# Fitting a helical minibinder to a tetratricopeptide repeat protein

A protein surface that mixes hydrocarbon with charge poses two problems at once: a binder must cover the nonpolar patches and give partners to the polar groups it takes out of water. The target here, a tetratricopeptide repeat-containing protein from Microbulbifer, presented such a surface, with helical leucine, isoleucine and phenylalanine side chains alongside arginines and polar loops. All structures and binding outcomes below were computed, not measured.

Target sequence: MTNPIIARLRAQLDQGRDSPLLRFGLGSALFNEKAYGEAAEHLQLCVEQMPDHSAAWKLLGRSQLALGDYDRARKAFTSGLEVARMKGDKQVEREIEVFLRKADKLAGN

Starting binder: SPSSGESEEERRRRRRRLERAAERVERAYTALLQEAFRAGLDHSPAAQARIDRLLSRMDELDDLIRELMAA

Structure prediction before any mutation:
């Protein structure tokens, strides 16, 4: 069975509550269900409105990596890395560096 | 007179406070989302009620972040 919070969050979006946090919430839940294409669509809209949301950049890149879109994944991870560095978030910085190296490997083979 | 420099410094301090508040709201929203997703794995009526409460709190944080971003 699909996790019910996806339907609940989508209903809020359909009722006109379109915000970057709602887009992040829906994108994150879809990512956990391995619906990477739809997750990336919502996460892209999230980072366009909140470019300082480093966790959203990370999940966007991870979604694109899972889809095999390595060029887009590298771009998302690079943006998230810049944000994490500006905010001093060493944990997120290190996580993104790992994913970026993985994306580079996959793109370069 | 120093009034102009102080006004600009006050604006910068206010902006930094708003940015820190927004970061706290983002983190709280993420924590509630993770809790709600975990509750959704349990399809019981008790889990449904918990999801309702968590989503309501997430809506409040969403309203707050929109106010902070408009400031």
């Amino acid at each position: 069975m699909t996790n019910p919070i996806i339907a609940r969050l989508r209903a809020q979006l359909d009722q006109g509550r379109d915000s970057p946090l709602l887009r992040f919430g829906l994108g994150s839940a879809l990512f956990n269900e391995k619906a990477y294409g739809e997750a990336a669509e919502h996460l892209q809209l999230c980072v366009e409105q909140m470019p300082d949301h480093s966790a959203a950049w990370k999940l966007l890149g991870r979604s694109q990596l899972a889809l095999g879109d390595y060029d887009r994944a590298r771009k998302a991870f690079t943006s998230g890395l810049e944000v994490a560095r500006m905010k001093g978030d060493k944990q997120v910085e290190r996580e993104i560096e790992v994913f970026l190296r993985k994306a580079d490997k996959l793109a370069g083979n | 007179s120093p009034s102009s420099g102080e006004s600009e410094e006050e604006r910068r301090r206010r902006r930094r406070r708003l940015e820190r508040a927004a970061e706290r709201v983002e983190r709280a929203y993420t924590a509630l989302l993770q809790e709600a997703f975990r509750a959704g794995l349990d399809h019981s009526p008790a889990a449904q009620a918990r999801i309702d409460r968590l989503l309501s709190r997430m809506d409040e944080l969403d309203d707050l972040i929109r106010e902070l971003m408009a400031a």

The 71-residue binder met the target with two helices. Each variant was made from the best design so far, the incumbent, and compared with it. Substitutions always refer to the binder, and target residues are identified as such.

## 1. Gly40→Met/Leu55→Tyr

Carrying Gly40→Met/Leu55→Tyr, the modelled complex appeared far less stable than the starting one. Gly40, on helix 1, had only grazed target Asn3 and Pro4, while Leu55, on helix 2, had packed against target Arg8. Both substitutions added bulk and may have crowded the interface, but the variant had no reliable placement from which to judge either.

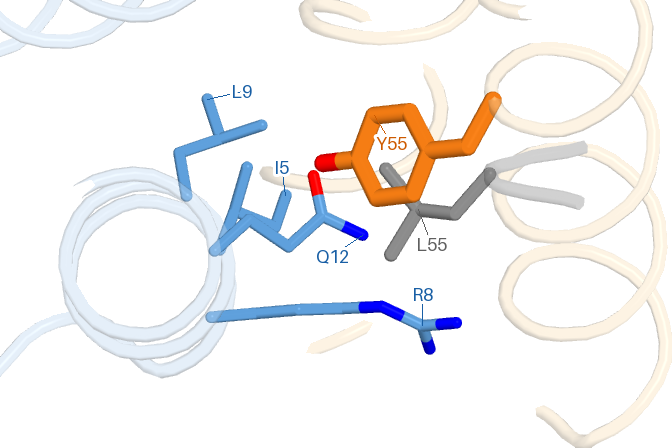
Leu55→Tyr beside target Ile5, Arg8, Leu9 and Gln12, with the old side chain gray, the new one orange and target residues blue. These views use one predicted model apiece and draw its polar contacts as dashes; the text goes by what most predictions agree on, which may be fewer bonds.

## 2. Thr30→Pro

With Thr30→Pro, the binder was predicted to bind much less readily, and no dependable complex emerged. Thr30 had rested against target Phe24. Proline lacks the backbone NH needed for helical hydrogen bonding, so it plausibly distorted helix 1 in the middle of its binding face.

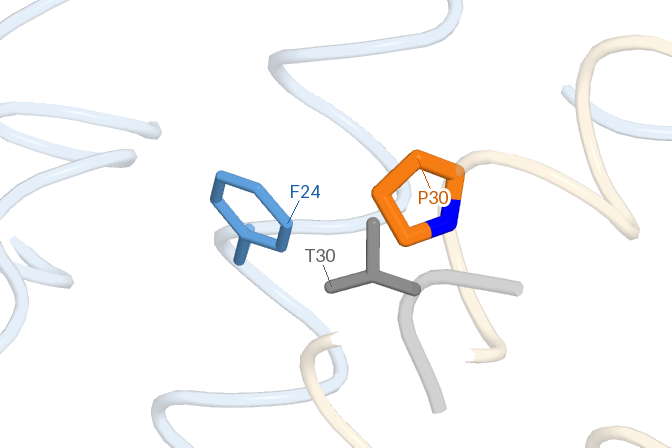
Thr30→Pro beside target Phe24.

## 3. Asp52→Glu/Leu61→Lys

The Asp52→Glu/Leu61→Lys variant lost much of the incumbent's predicted interaction strength. On helix 2, Asp52 had formed a salt bridge with target Arg8, and Leu61 had brushed target Leu21. Glutamate lengthened the acid, while lysine put a charge near a nonpolar patch. Either could have been harmful, and the variant's position was too uncertain to distinguish them.

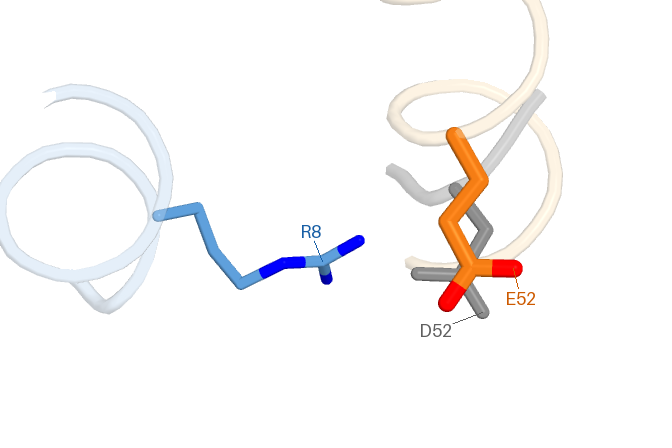
Asp52→Glu near target Arg8, with the variant superimposed on the earlier pose.

## 4. Leu33→Trp/Met58→Leu

Predicted binding with Leu33→Trp/Met58→Leu worsened sharply. Leu33 had lain against target Gly25, and Met58 had made marginal contact with target Leu9. A glycine lets a neighbouring helix approach closely, perhaps leaving too little room for an indole ring, although no trustworthy pose was available to confirm this.

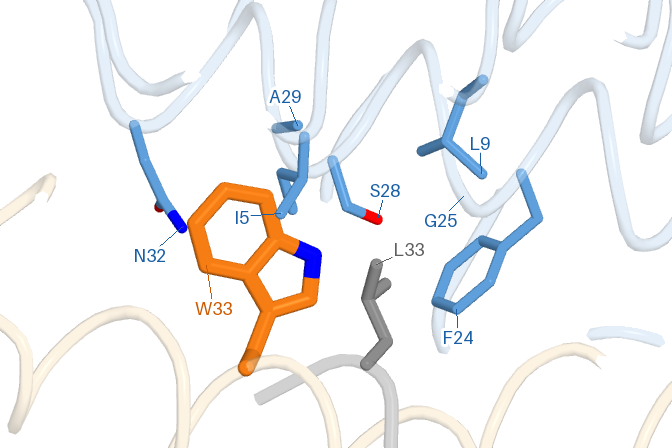
Leu33→Trp near target Phe24, Gly25 and Ser28, with the variant overlaid on the earlier pose.

## 5. Gly40→Tyr

The Gly40→Tyr form was predicted to grip the target more tightly, and it became the incumbent. Where glycine had scarcely reached target Asn3 and Pro4, tyrosine packed against both. Aromatic rings sit well against proline, and the added contact probably accounted for the gain.

The rest of helix 1 adjusted. Binder Glu26 left target Met50 for target Leu21 and gained a hydrogen bond to target His53. Binder Tyr29 lost its packing against target Phe24, and binder Phe37 its backbone hydrogen bond to target Asn3. Binder Glu23 came near the like charge of target Asp52.

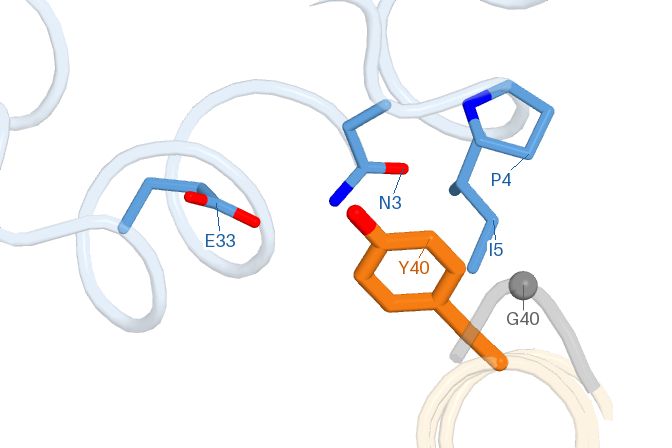
Gly40→Tyr beside target Asn3, Pro4, Ile5 and Glu33.

## 6. Ser4→Glu/Ser56→Asp

Carrying Ser4→Glu/Ser56→Asp, the computed complex appeared about as stable as the incumbent, which was retained. Position 4, in a loop, made no lasting contact in either form. Asp56 turned serine's hydrogen bond with target Arg8 into a salt bridge, and binder Asp59 gained a hydrogen bond to target Gln12. The cost of desolvating another charge may have offset these additions.

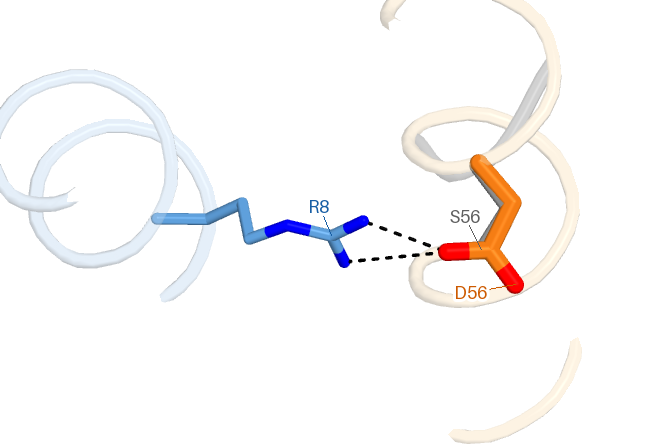
Ser56→Asp beside target Arg8.

## 7. Phe37→Val/Arg66→Gln

With Phe37→Val/Arg66→Gln, the binder was expected to bind far less readily. Phe37 had covered target Ile5, Ser28 and Ala29; the smaller valine met target Ile5 and Gly25, and the binder adopted a different pose. Gln66 removed a positive charge from beside target Arg17 but gave up arginine's packing against that residue and target Ser19. Lost coverage at either end could have explained the decline.

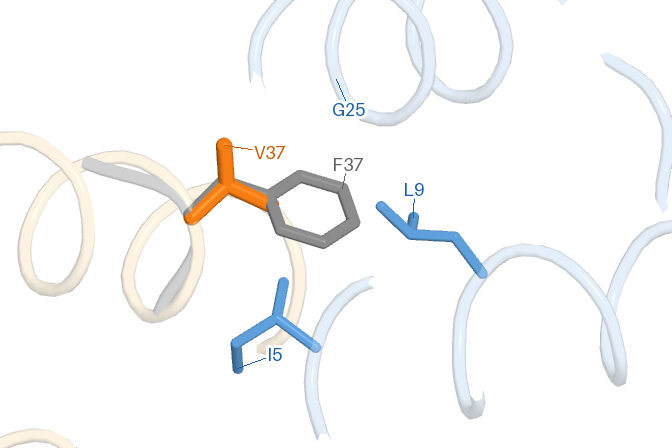
Phe37→Val near target Ile5, Leu9 and Gly25, with the old binder superimposed on the new pose.

## 8. Asp52→Ser/Asp62→Tyr

The modelled interaction of the Asp52→Ser/Asp62→Tyr variant was much weaker than the incumbent's. Position 52 now lay at the fringe of target Arg8 with either side chain. Tyr62 traded aspartate's hydrogen bond to target Ser19 for one to the backbone of target Arg17, and packed against both residues. Binder Glu26 also lost its hold on target His53. The lost hydrogen bonds may have outweighed the new contacts.

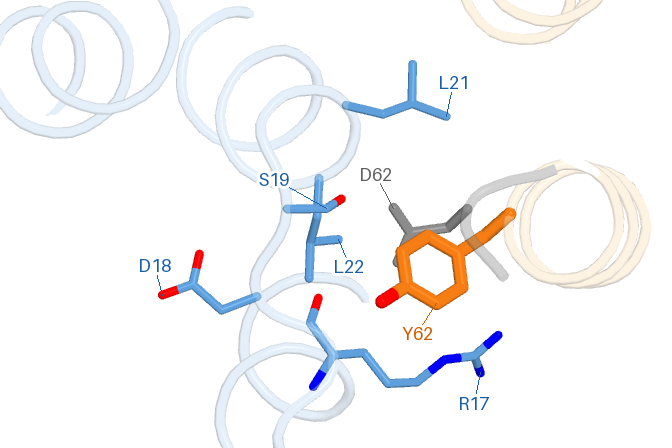
Asp62→Tyr beside target Arg17, Asp18, Ser19 and Leu21.

## 9. Ala36→Leu/Phe37→Tyr

Computed binding with Ala36→Leu/Phe37→Tyr deteriorated greatly. Leu36 packed against target Ile5, as alanine had. Tyr37 added hydrogen bonds to target Asn32 and the backbone of target Ser28 and Ala29. On helix 2, however, Leu55 lost target Ile5 and Ser56 lost its hydrogen bond to target Arg8. Extra bulk on one helix may have displaced the other.

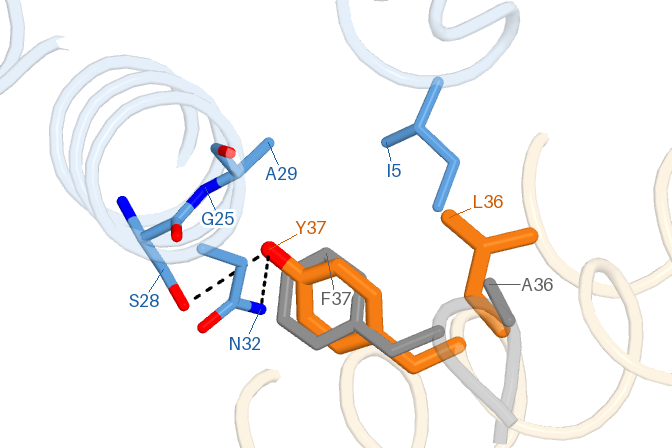
Ala36→Leu/Phe37→Tyr near target Ile5, Ser28, Ala29 and Asn32.

## 10. Leu33→Ile/Asp63→His

The Leu33→Ile/Asp63→His form was predicted to grip far less tightly and found no convincing pose. Leu33 had packed against target Phe24 and Gly25, and Asp63 had formed a salt bridge with target Arg17. Isoleucine branches closer to the backbone and may have fitted poorly, while histidine removed the negative charge. Their effects could not be separated.

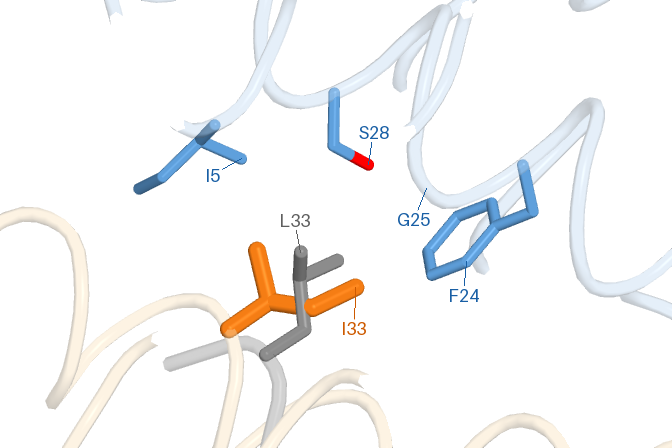
Leu33→Ile near target Ile5, Phe24, Gly25 and Ser28.

## 11. Phe37→Leu/Ile51→Met

Carrying Phe37→Leu/Ile51→Met, the predicted complex appeared much less stable. Like valine, Leu37 contacted target Ile5 and Gly25 but left target Ser28 and Ala29. Met51 lost isoleucine's faint contact with target Pro4 and Ile5. Binder Glu26 lost its packing on target Leu21, and binder Tyr29 its hydrogen bond to that residue's backbone, suggesting that helix 1 had shifted.

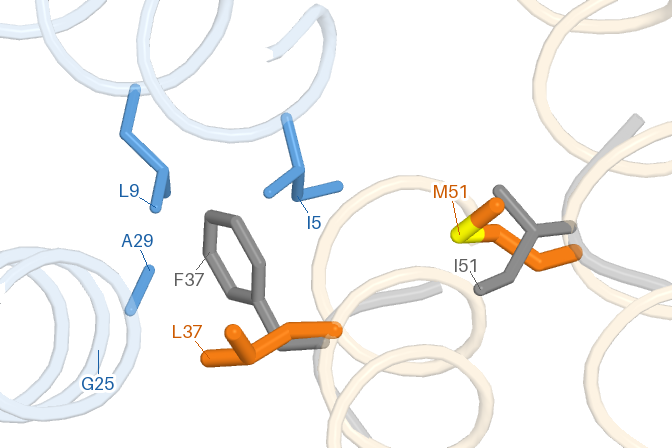
Phe37→Leu/Ile51→Met near target Ile5, Gly25 and Ala29, with the old binder overlaid on the new pose.

## 12. Thr30→Val

With Thr30→Val alone, the binder was predicted to bind far less readily. Valine has nearly the shape of threonine and still packed against target Phe24. The only other difference, binder Glu23 leaving the like charge of target Asp52, should have been harmless. The contacts did not explain this loss, though it hinted at a role for the hydroxyl.

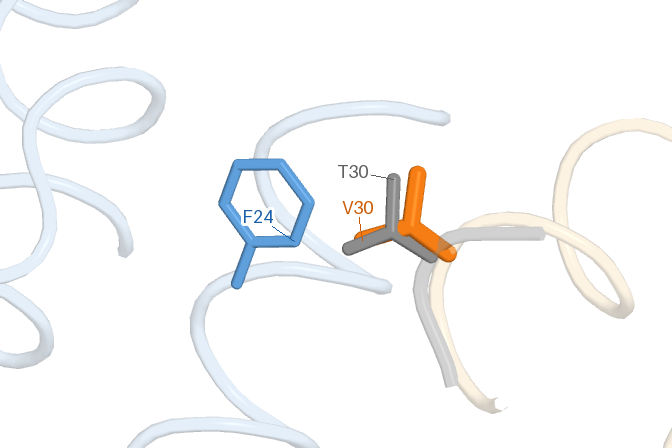
Thr30→Val beside target Phe24.

## 13. Phe37→Tyr/Tyr40→Glu

The computed interaction of the Phe37→Tyr/Tyr40→Glu variant fell far below the incumbent's, and its placement was unresolved. Glu40 removed the ring that had covered target Asn3 and Pro4, while Tyr37 added a hydroxyl near target Ser28 and Ala29. Tyr37 had now accompanied two large losses, though never alone.

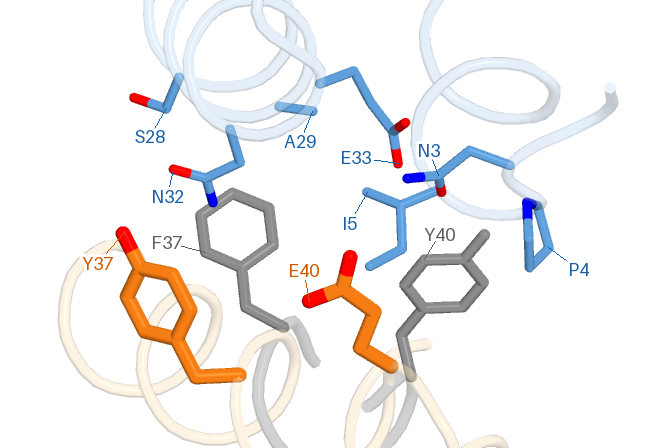
Phe37→Tyr/Tyr40→Glu near target Asn3, Pro4, Ser28 and Ala29, with the variant superimposed on the earlier pose.

## 14. Glu26→Gln/Tyr40→Asp

Predicted binding with Glu26→Gln/Tyr40→Asp roughly held, and the incumbent stayed. Gln26 kept the packing against target Leu21 and His53 but lost the hydrogen bond to the histidine. Asp40 replaced tyrosine's contacts with a hydrogen bond to target Asn3 and packing against target Ile5. A short polar side chain thus seemed able to stand in for the ring, at least alongside Gln26.

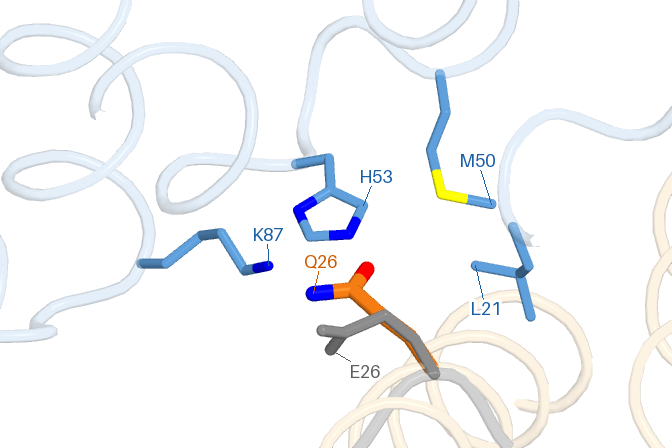
Glu26→Gln near target Leu21, Met50, His53 and Lys87.

## 15. Asp62→Asn/Arg66→Leu

The Asp62→Asn/Arg66→Leu form was expected to grip more tightly, and it replaced the incumbent. Asn62 kept the hydrogen bond to target Ser19 and added one to the backbone of target Arg17, since an amide can donate as well as accept. Leu66 preserved the packing against both residues without arginine's repelling charge. Binder Tyr29 lost its hydrogen bond to the backbone of target Leu21.

Unlike the earlier Tyr62 and Gln66, each substitution appeared to keep a useful contact while refining its chemistry. Neither was tested alone, so the gain belonged to the pair.

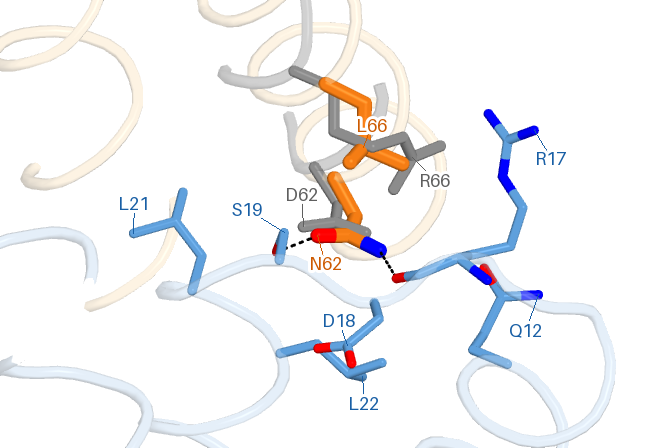
Asp62→Asn/Arg66→Leu beside target Arg17, Asp18 and Ser19.

## 16. Phe37→Ile/Ile65→Phe

Carrying Phe37→Ile/Ile65→Phe, the modelled complex appeared about as stable as the incumbent and was not adopted. Ile37 lost target Ala29 but, unlike valine or leucine, kept target Ser28 along with Ile5. Phe65 extended the contact with target Leu21 to target Ser19, Pro20 and Met50, while binder Met69 lost target Pro20. Gains and losses may have cancelled.

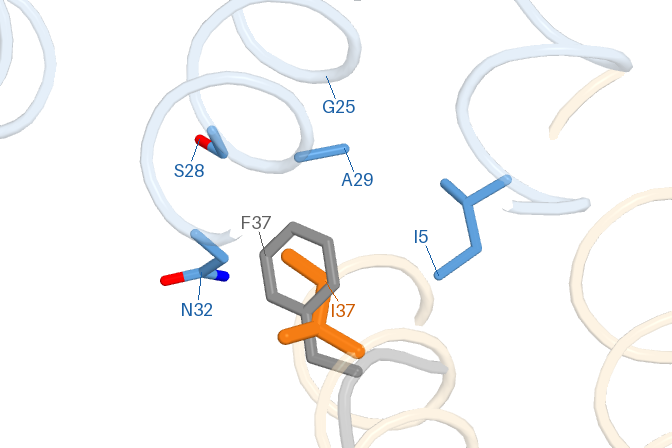
Phe37→Ile near target Ile5, Ser28 and Ala29.

## 17. Leu55→Ile/Asp63→Thr

With Leu55→Ile/Asp63→Thr, the binder was predicted to bind much as before, leaving the incumbent in place. Ile55 stayed against target Arg8 and exchanged target Ile5 for Leu9. Thr63 met target Arg17 with a hydrogen bond instead of a salt bridge. Target Arg8 lost its bonds to binder Ser56 and Asp59 but paired with binder Asp52, suggesting that these polar partners could substitute for one another.

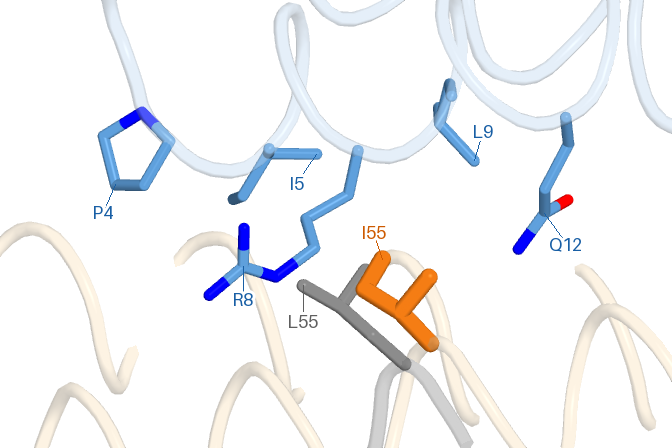
Leu55→Ile near target Ile5, Arg8 and Leu9.

## What the target asked of a binder

The best design was variant 15, carrying Gly40→Tyr/Asp62→Asn/Arg66→Leu. Its predicted binding was far better than the starting design's, and its interface was modelled with confidence.

Final binder: SPSSGESEEERRRRRRRLERAAERVERAYTALLQEAFRAYLDHSPAAQARIDRLLSRMDELNDLILELMAA

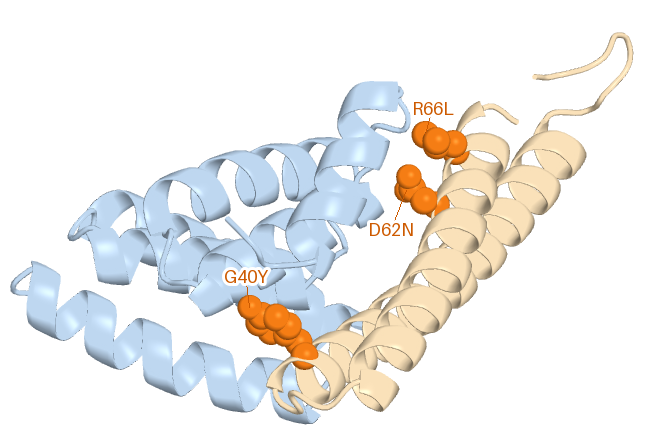
The final complex, with the target pale blue, the binder pale orange and side chains differing from the start as orange spheres.

On helix 1, the predictions favored Leu33 against target Phe24 and Gly25, Ala36 against target Ile5, and Phe37 across target Ile5, Ser28 and Ala29. Position 40 did best with a side chain engaging target Asn3, either tyrosine or, in one pairing, aspartate. Glu26 and Tyr29 covered target Leu21, and position 30 favored threonine over both replacements.

On helix 2, they favored leucine or isoleucine at 55, polar or acidic partners for target Arg8 at 56 and 59, and a hydrogen-bond acceptor at 63 for target Arg17. The target's Arg17–Ser19 loop was best served by a small amide at 62 together with a neutral, nonpolar residue at 66. Hydrophobic residues at 65 and 69 covered target Leu21 and Pro20.

The predictions argued against proline or valine at 30. More tentatively, because these substitutions came in pairs, they disfavored replacing Leu33, placing valine, leucine or tyrosine at 37, and crowding 55 or 62 with tyrosine.